Side-chain swaps in a minibinder against an F420-dependent oxidoreductase

The surface covered by the binder lay on a TIGR03668 family PPOX class F420-dependent oxidoreductase from an Acidobacteriota bacterium. It comprised loops bearing several nonpolar side chains and helical segments rich in arginine. The binder was a helical protein of 74 residues. All structures and effects on binding were computed, and none was measured.

Target sequence, possibly one domain of the protein: MALRVMALRIMPLRIMPLRIMPLRIMPLRIPGPFKKKLTSARVARLATMDGRSPYLVPVCFAFDGKHIYTAIDKKPKKSRVKELQRVRNIRVNPQVALILDEYDEDWSKLWYMLVRGPADLIKDSERDRSRAIQLLRRKYPQYRMGLLADDSQVIRITPEKIVCWGKP

Starting binder: MKKSEEEELDEFLDLEMDIRSELMDNGNSIKIYEKYIKKIKEKIKKIKNPKIRKFYEEFLEELKEEKEEAEKSQ

The predicted pose of the binder on its target:
């Protein structure tokens, strides 16, 4: 049994047991309509936490078929400003969640996609960071206007658990 | 006719996404891995920009590693 996916409609708190997968070079299995949403959707919400408080922000993101990437906003003008909260959170607890959804007044068209897995900052490879930055610049031309620098930090999310619900 | 480095990177990214999509659509078939490993090896021979070639070489190694892992899971 590879993946238990349950459509969550109007959910009371129902917790499905997760199958503990052995080690993880596991190919992603995403239903086709939801795969298209990972490439076309413009905003996701990224959840991080440090063991005390959840932290939730809207993000732009890009998907390359294996990982999800989101950039860190430009640093404040001040030098040596504290790290952003989501960066500190990921260092303390790399497990993150990311959700995509779309509201429609016709509720038969509602859907969401919840991705959970570890995140890291791309540090060890300028090529990996450059690749991720180019993916983001392709999806969001606005980034080319100085909002995303070649040396910007990028969060890389490795999806491990995906819940797909609805009809996207 | 001479492509910029950015244009060559974009071509790589398109190819990478196309390959990943086909793998997902076909259950990450070992045959699909073998097809693209061969194709990427041939593509590398034609890449002149060493920065661009490195993207292809790293992707080739990823595909080989994923294929080996898929073989173990059978």
């Amino acid at each position: 049994m590879a993946l238990r996916v349950m459509a969550l409609r109007i959910m009371p708190l129902r917790i499905m047991p997760l199958r503990i997968m052995p080690l993880r070079i596991m190919p992603l299995r995403i239903p086709g309509p939801f795969k298209k949403k990972l490439t076309s959707a413009r905003v996701a919400r990224l959840a991080t936490m440090d063991g005390r408080s959840p932290y939730l922000v809207p993000v732009c993101f890009a998907f390359d078929g294996k990982h999800i990437y989101t950039a860190i906003d430009k640093k404040p003008k001040k030098s040596r400003v504290k790290e952003l909260q989501r960066v500190r959170n990921i260092r303390v607890n790399p497990q993150v969640a990311l959700i995509l959804d779309e509201y429609d007044e016709d509720w038969s068209k509602l859907w969401y996609m919840l991705v959970r897995g570890p995140a890291d900052l791309i540090k060890d490879s300028e090529r990996d960071r450059s690749r991720a930055i180019q993916l983001l610049r392709r999806k969001y031309p606005q980034y080319r206007m100085g909002l995303l620098a070649d040396d910007s930090q990028v969060i890389r999310i490795t999806p491990e658990k995906i819940v797909c619900w609805g009809k996207p | 006719m001479k492509k910029s480095e950015e244009e060559e990177l974009d071509e790589f990214l398109d190819l990478e996404m196309d390959i990943r999509s086909e793998l997902m659509d076909n259950g990450n078939s070992i045959k699909i891995y073998e097809k693209y490993i061969k194709k990427i090896k041939e593509k590398i021979k034609k890449i002149k920009n060493p920065k661009i070639r490195k993207f292809y070489e790293e992707f080739l190694e990823e595909l080989k590693e994923e294929k080996e892992e898929a073989e173990k899971s059978q």

The first variant carried p.Ser21Asp, in the binder's first helix. The starting design could not be placed reliably on the target, so Ser21 had no assignable partners. Compared with the start, the variant was predicted to bind worse. Its placement was also uncertain, leaving the effect of the added negative charge unexplained, and the swap was dropped.

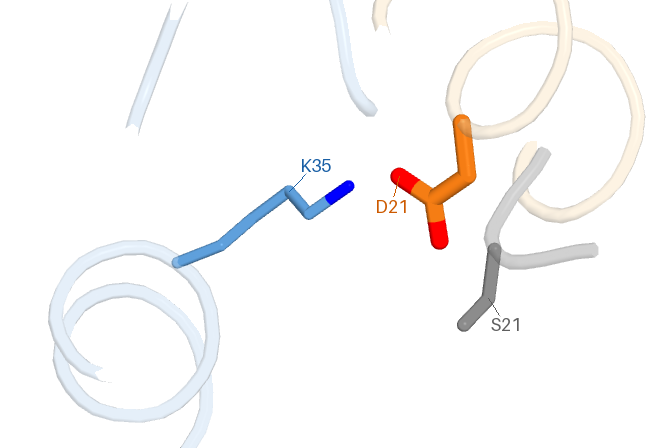
The p.Ser21Asp swap near target Lys35, with the old side chain in gray, the new one in orange and target residues in blue. These views use one predicted model apiece and draw its polar contacts as dashes; a bond that most other predictions lack is treated as absent in the text.

The swap p.Glu58Leu replaced a third-helix acid, likewise without known partners, with a nonpolar side chain. The predicted advantage went to the starting design. No dependable binding position emerged, and Glu58 stayed.

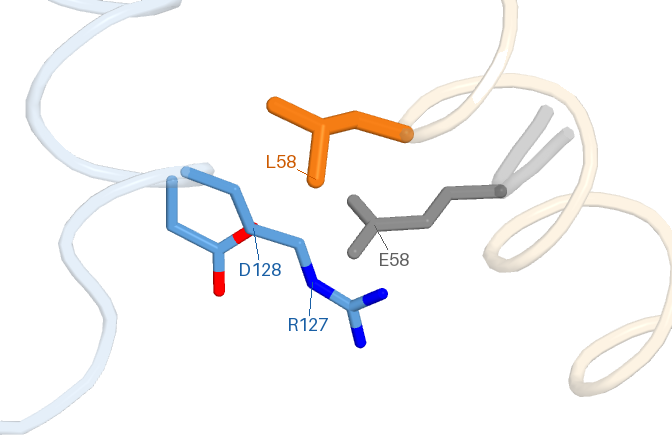
The p.Glu58Leu swap with target Arg127 and Asp128.

Farther along that helix, p.Glu66Arg reversed the charge of another residue with undefined contacts. Predicted affinity sank below that of the start. This variant also failed to settle on the target and was set aside.

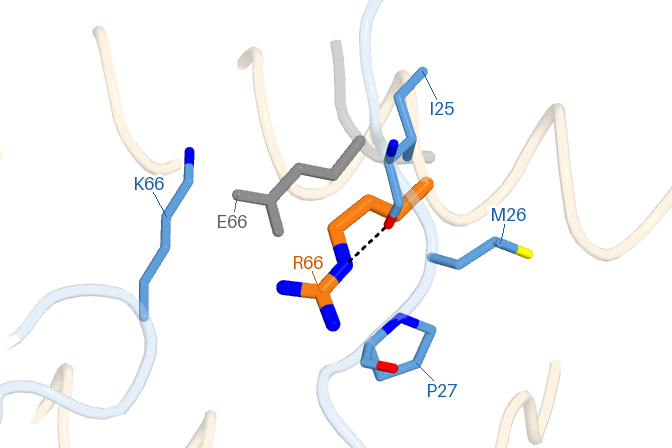
The p.Glu66Arg swap with target Ile25, Met26, Pro27 and Lys66.

In the first helix, p.Arg20Met removed a positive charge, again with no established partner, while keeping a long side chain. A loss in affinity was predicted. The complex remained too uncertain to suggest why, and Arg20 was retained.

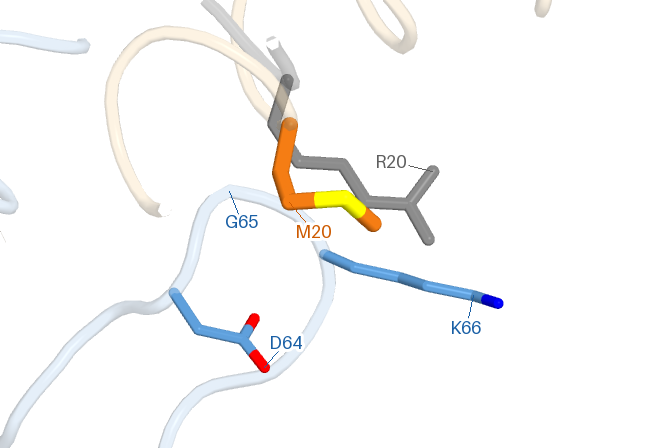
The p.Arg20Met swap with target Asp64, Gly65 and Lys66.

Near the binder's amino terminus, p.Glu6His put an imidazole ring in place of an acid whose contacts were unknown. The binder was expected to attach less firmly. It still had no credible docking position, and the swap was discarded.

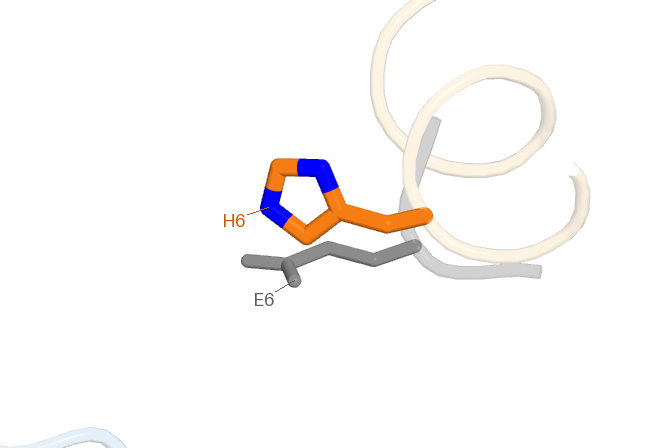
The p.Glu6His swap, with the old binder laid onto the new pose and no target residue close enough to draw.

One turn along, p.Leu9Arg introduced a charge at a nonpolar position that had no defined partner. Against the start, this variant was modelled as binding worse. No trustworthy contacts were available to explain the difference, and Leu9 stayed.

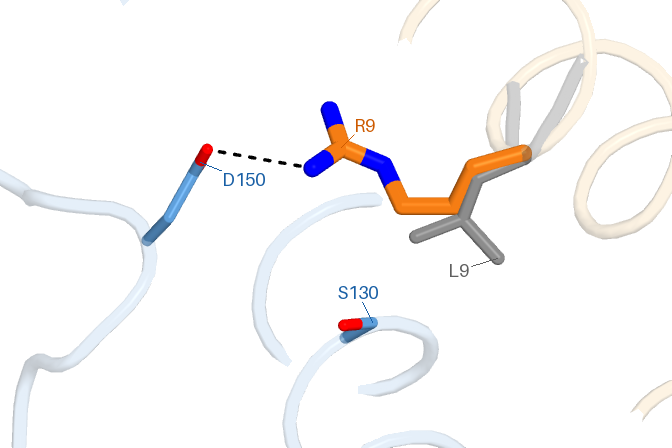
The p.Leu9Arg swap with target Ser130 and Asp150, the old binder laid onto the new pose.

The swap p.Asp10Ser shortened and neutralized the neighboring residue, whose partners were equally unresolved. The computed comparison favored the starting design. The variant's position on the target was indeterminate, and Asp10 was kept.

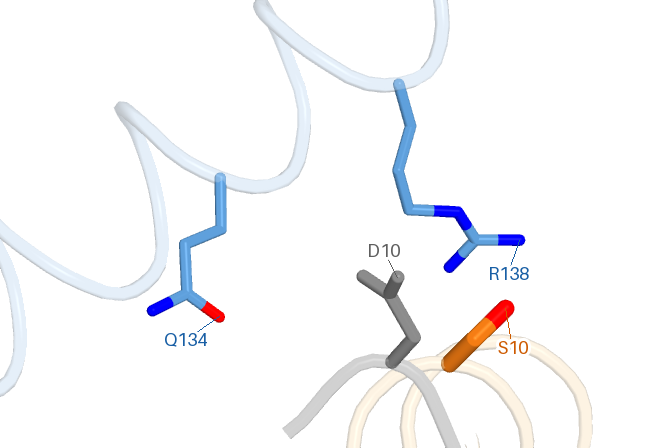
The p.Asp10Ser swap with target Gln134 and Arg138.

In the second helix, p.Ser29Tyr replaced a small polar residue without assignable contacts with a large aromatic one. Predicted affinity rose far above that of the start. The binder now took up a defined position, with Tyr29 resting against target Met26 and Pro27. The ring probably gave this nonpolar stretch of loop a surface that serine was too small to offer. This variant became the best design so far.

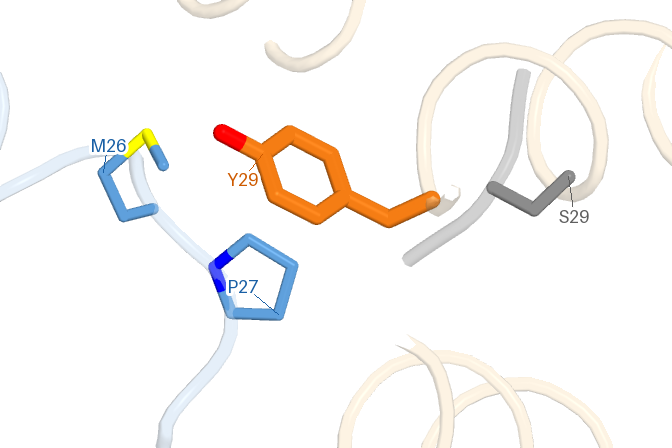
The p.Ser29Tyr swap with target Met26 and Pro27.

On that background, p.Met24Tyr altered a first-helix residue nestled among target Leu28, Ile30, Lys35, Phe63 and Gly65. A large loss in affinity was predicted relative to the best design so far. The defined binding position disappeared. This largely nonpolar site probably accommodated a flexible methionine but not a wide, rigid ring with a hydroxyl group, and Met24 was retained.

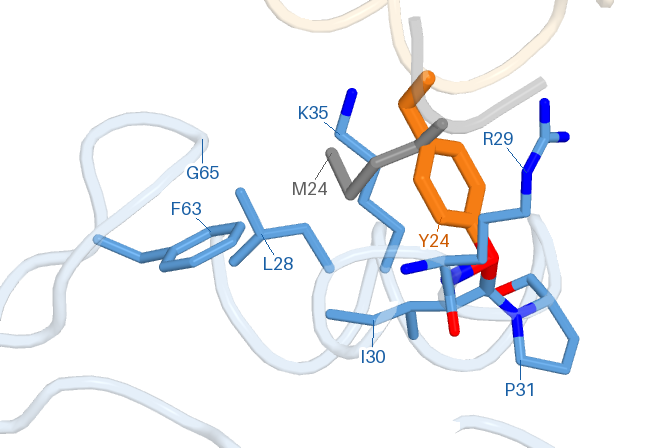
The p.Met24Tyr swap with target Leu28, Arg29, Ile30, Pro31, Lys35, Phe63 and Gly65.

The swap p.Leu9Lys returned to binder Leu9, which now lay against target Gln134. The variant was expected to attach much less firmly than the best design so far. It could no longer be placed reliably and was dropped. Both lysine and arginine had fared worse than leucine here, suggesting that positive charge was poorly suited to a position facing the target's arginine-rich helix.

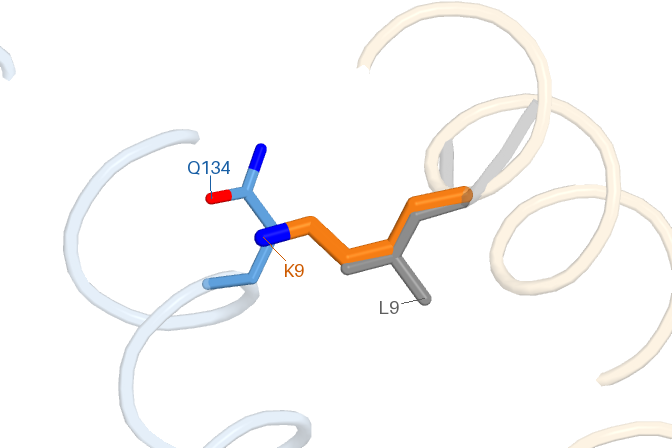
The p.Leu9Lys swap with target Gln134, the variant laid onto the earlier design's pose.

The swap p.Leu13Ile moved the branch point of a first-helix side chain that touched target Arg131, Gln134, Leu135 and Arg138. The variant was predicted to bind better than the best design so far. Ile13 kept these partners except Arg138. Binder Leu9, Asp10 and Phe12 gained contact with target Ser130, Gln134 and Arg127, respectively. Binder Glu16 lost a like-charge approach to target Asp64 and its packing on target Arg131, while binder Lys54 left target Arg127. The altered shape may have reseated the helix and eased repulsion. Ile13 was carried forward with Tyr29.

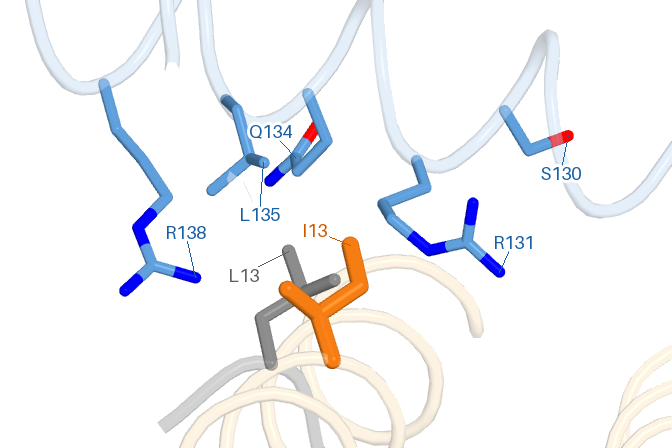
The p.Leu13Ile swap with target Ser130, Arg131, Gln134, Leu135 and Arg138.

A turn later, p.Met17Ile put a shorter, branched side chain where methionine met target Asp64 and Leu135. The predicted result was roughly a tie with the best design so far. Isoleucine reached the same partners, suggesting that either nonpolar shape could fill the space. With no clear gain, Met17 stayed.

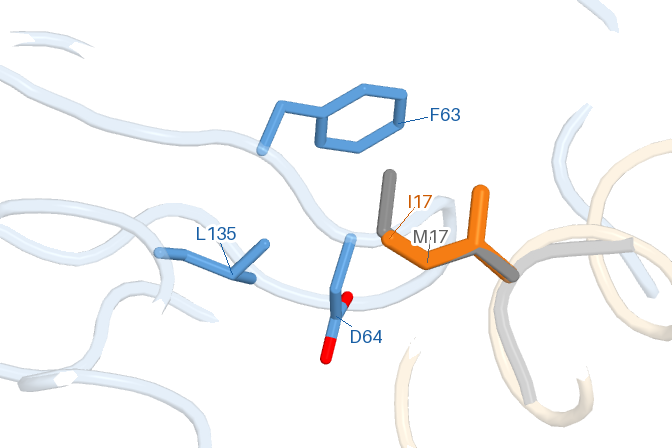
The p.Met17Ile swap with target Phe63, Asp64 and Leu135.

The swap p.Phe12Arg replaced a first-helix ring that lay against target Arg127. Computed affinity fell far below that of the best design so far. The binder lost its defined position, and the swap was rejected. An aromatic face can interact favorably with arginine, whereas a second arginine probably brought repulsion.

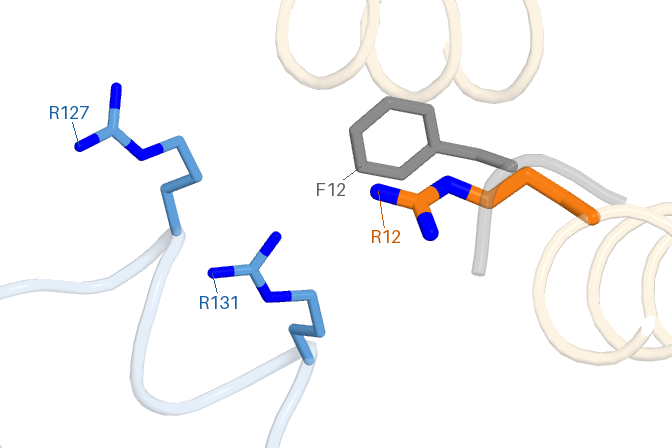
The p.Phe12Arg swap with target Arg127 and Arg131.

At the same position, p.Phe12Leu exchanged the ring beside target Arg127 for an aliphatic side chain. Affinity was predicted to decline relative to the best design so far. Leu12 made no lasting contact with the target, although binder Glu16 regained its packing on target Arg131. Together, these variants suggested that the ring's reach or aromatic character mattered beyond simply being nonpolar, and Phe12 was kept.

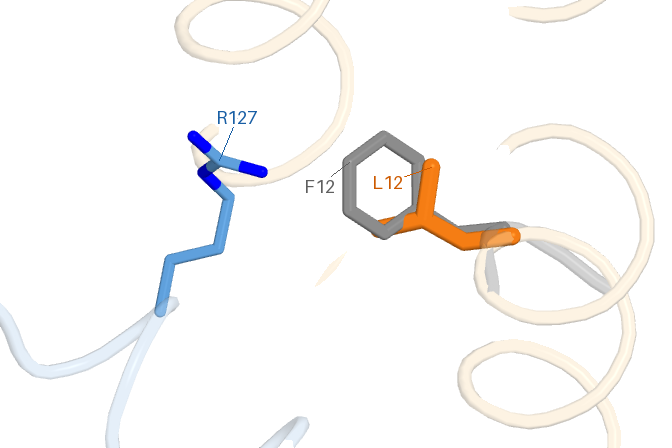
The p.Phe12Leu swap with target Arg127.

The swap p.Asp14Glu lengthened a first-helix acid that formed a salt bridge with target Arg138. The binder was expected to hold less firmly than the best design so far. Glu14 found no consistent partner. Binder Asp10 and Lys51 also lost their packing on target Gln134 and Glu126, respectively, while binder Glu16 gained contact with target Arg131. The extra methylene probably put the carboxylate out of register, so Asp14 stayed.

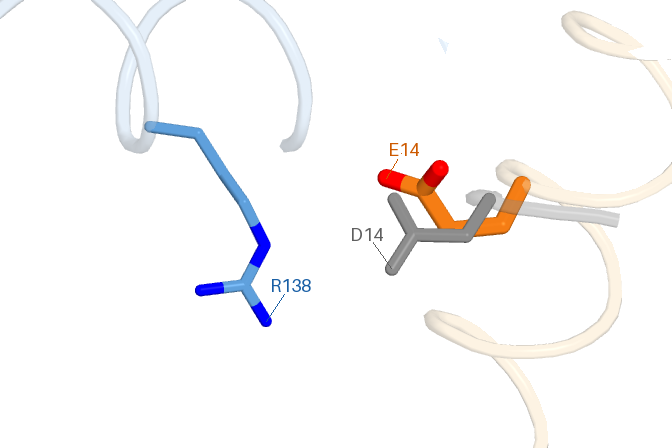
The p.Asp14Glu swap with target Arg138.

In the loop after the first helix, p.Gly27Pro replaced a flexible residue that only grazed target Arg29. The variant was predicted to bind better than the best design so far. Binder Pro27 likewise just brushed Arg29, but binder Ser21 gained a backbone hydrogen bond with target Lys35, and binder Glu16 and Glu66 came against target Arg131 and Met26, respectively. Packing of binder Leu9 and Asp10 on target Gln134, and of binder Lys51 on target Glu126, was lost. Proline may have acted indirectly by stiffening the loop and steadying the adjoining helices. The swap was carried forward.

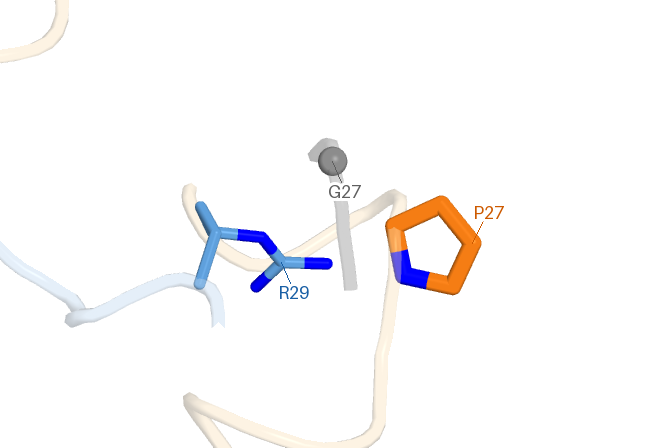
The p.Gly27Pro swap with target Arg29.

Near the end of the third helix, p.Ser73Ala removed the hydroxyl from a residue resting on target Ile25. Neither the variant nor the best design so far had a clear predicted advantage. Ala73 made only marginal contact with Ile25, and binder Glu16 lost its packing on target Arg131. The hydroxyl apparently contributed little, and the swap was not adopted.

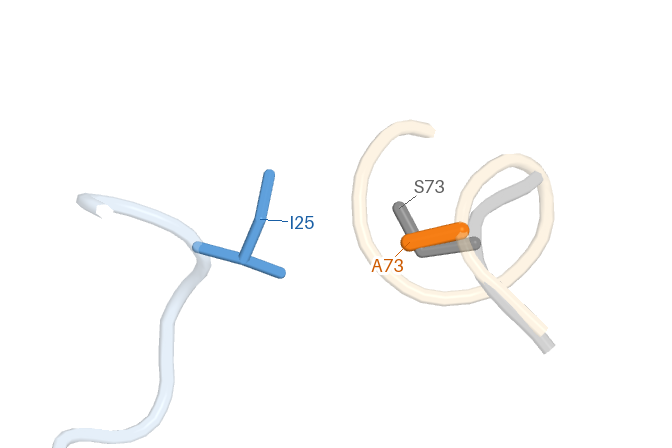
The p.Ser73Ala swap with target Ile25.

The best design overall combined p.Leu13Ile, p.Gly27Pro and p.Ser29Tyr. It had a confidently modelled interface and was predicted to bind far better than the start.

Final binder: MKKSEEEELDEFIDLEMDIRSELMDNPNYIKIYEKYIKKIKEKIKKIKNPKIRKFYEEFLEELKEEKEEAEKSQ

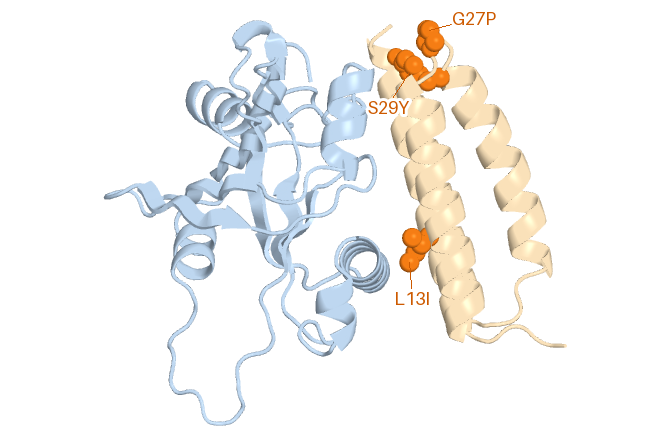
The whole final complex, with the target in pale blue, the binder in pale orange and side chains differing from the start as orange spheres.

At the target's loops, the predictions favored an aromatic residue at binder position 29 against target Pro27, flexible Met24 beside target Ile30 and Phe63, and proline in the binder's own loop. Along the target's helix, they favored leucine at binder position 9, phenylalanine at 12 against target Arg127, isoleucine at 13, either methionine or isoleucine at 17, and the short acid Asp14 for target Arg138.

Other binder acids complemented this basic surface in the final model. Asp10 paired with target Arg138, Glu16 with Arg127 and Arg131, Asp25 with Lys35, Glu58 with Arg127, Glu62 with Lys66 and Arg127, and Glu66 with Lys66. The swaps that removed acids at binder positions 10, 58 and 66 all scored as losses, though only before a binding position was defined. The predictions argued most strongly against positive charge at binder positions 9 and 12 and a bulky ring at 24, and also against leucine at 12 and a longer acid at 14.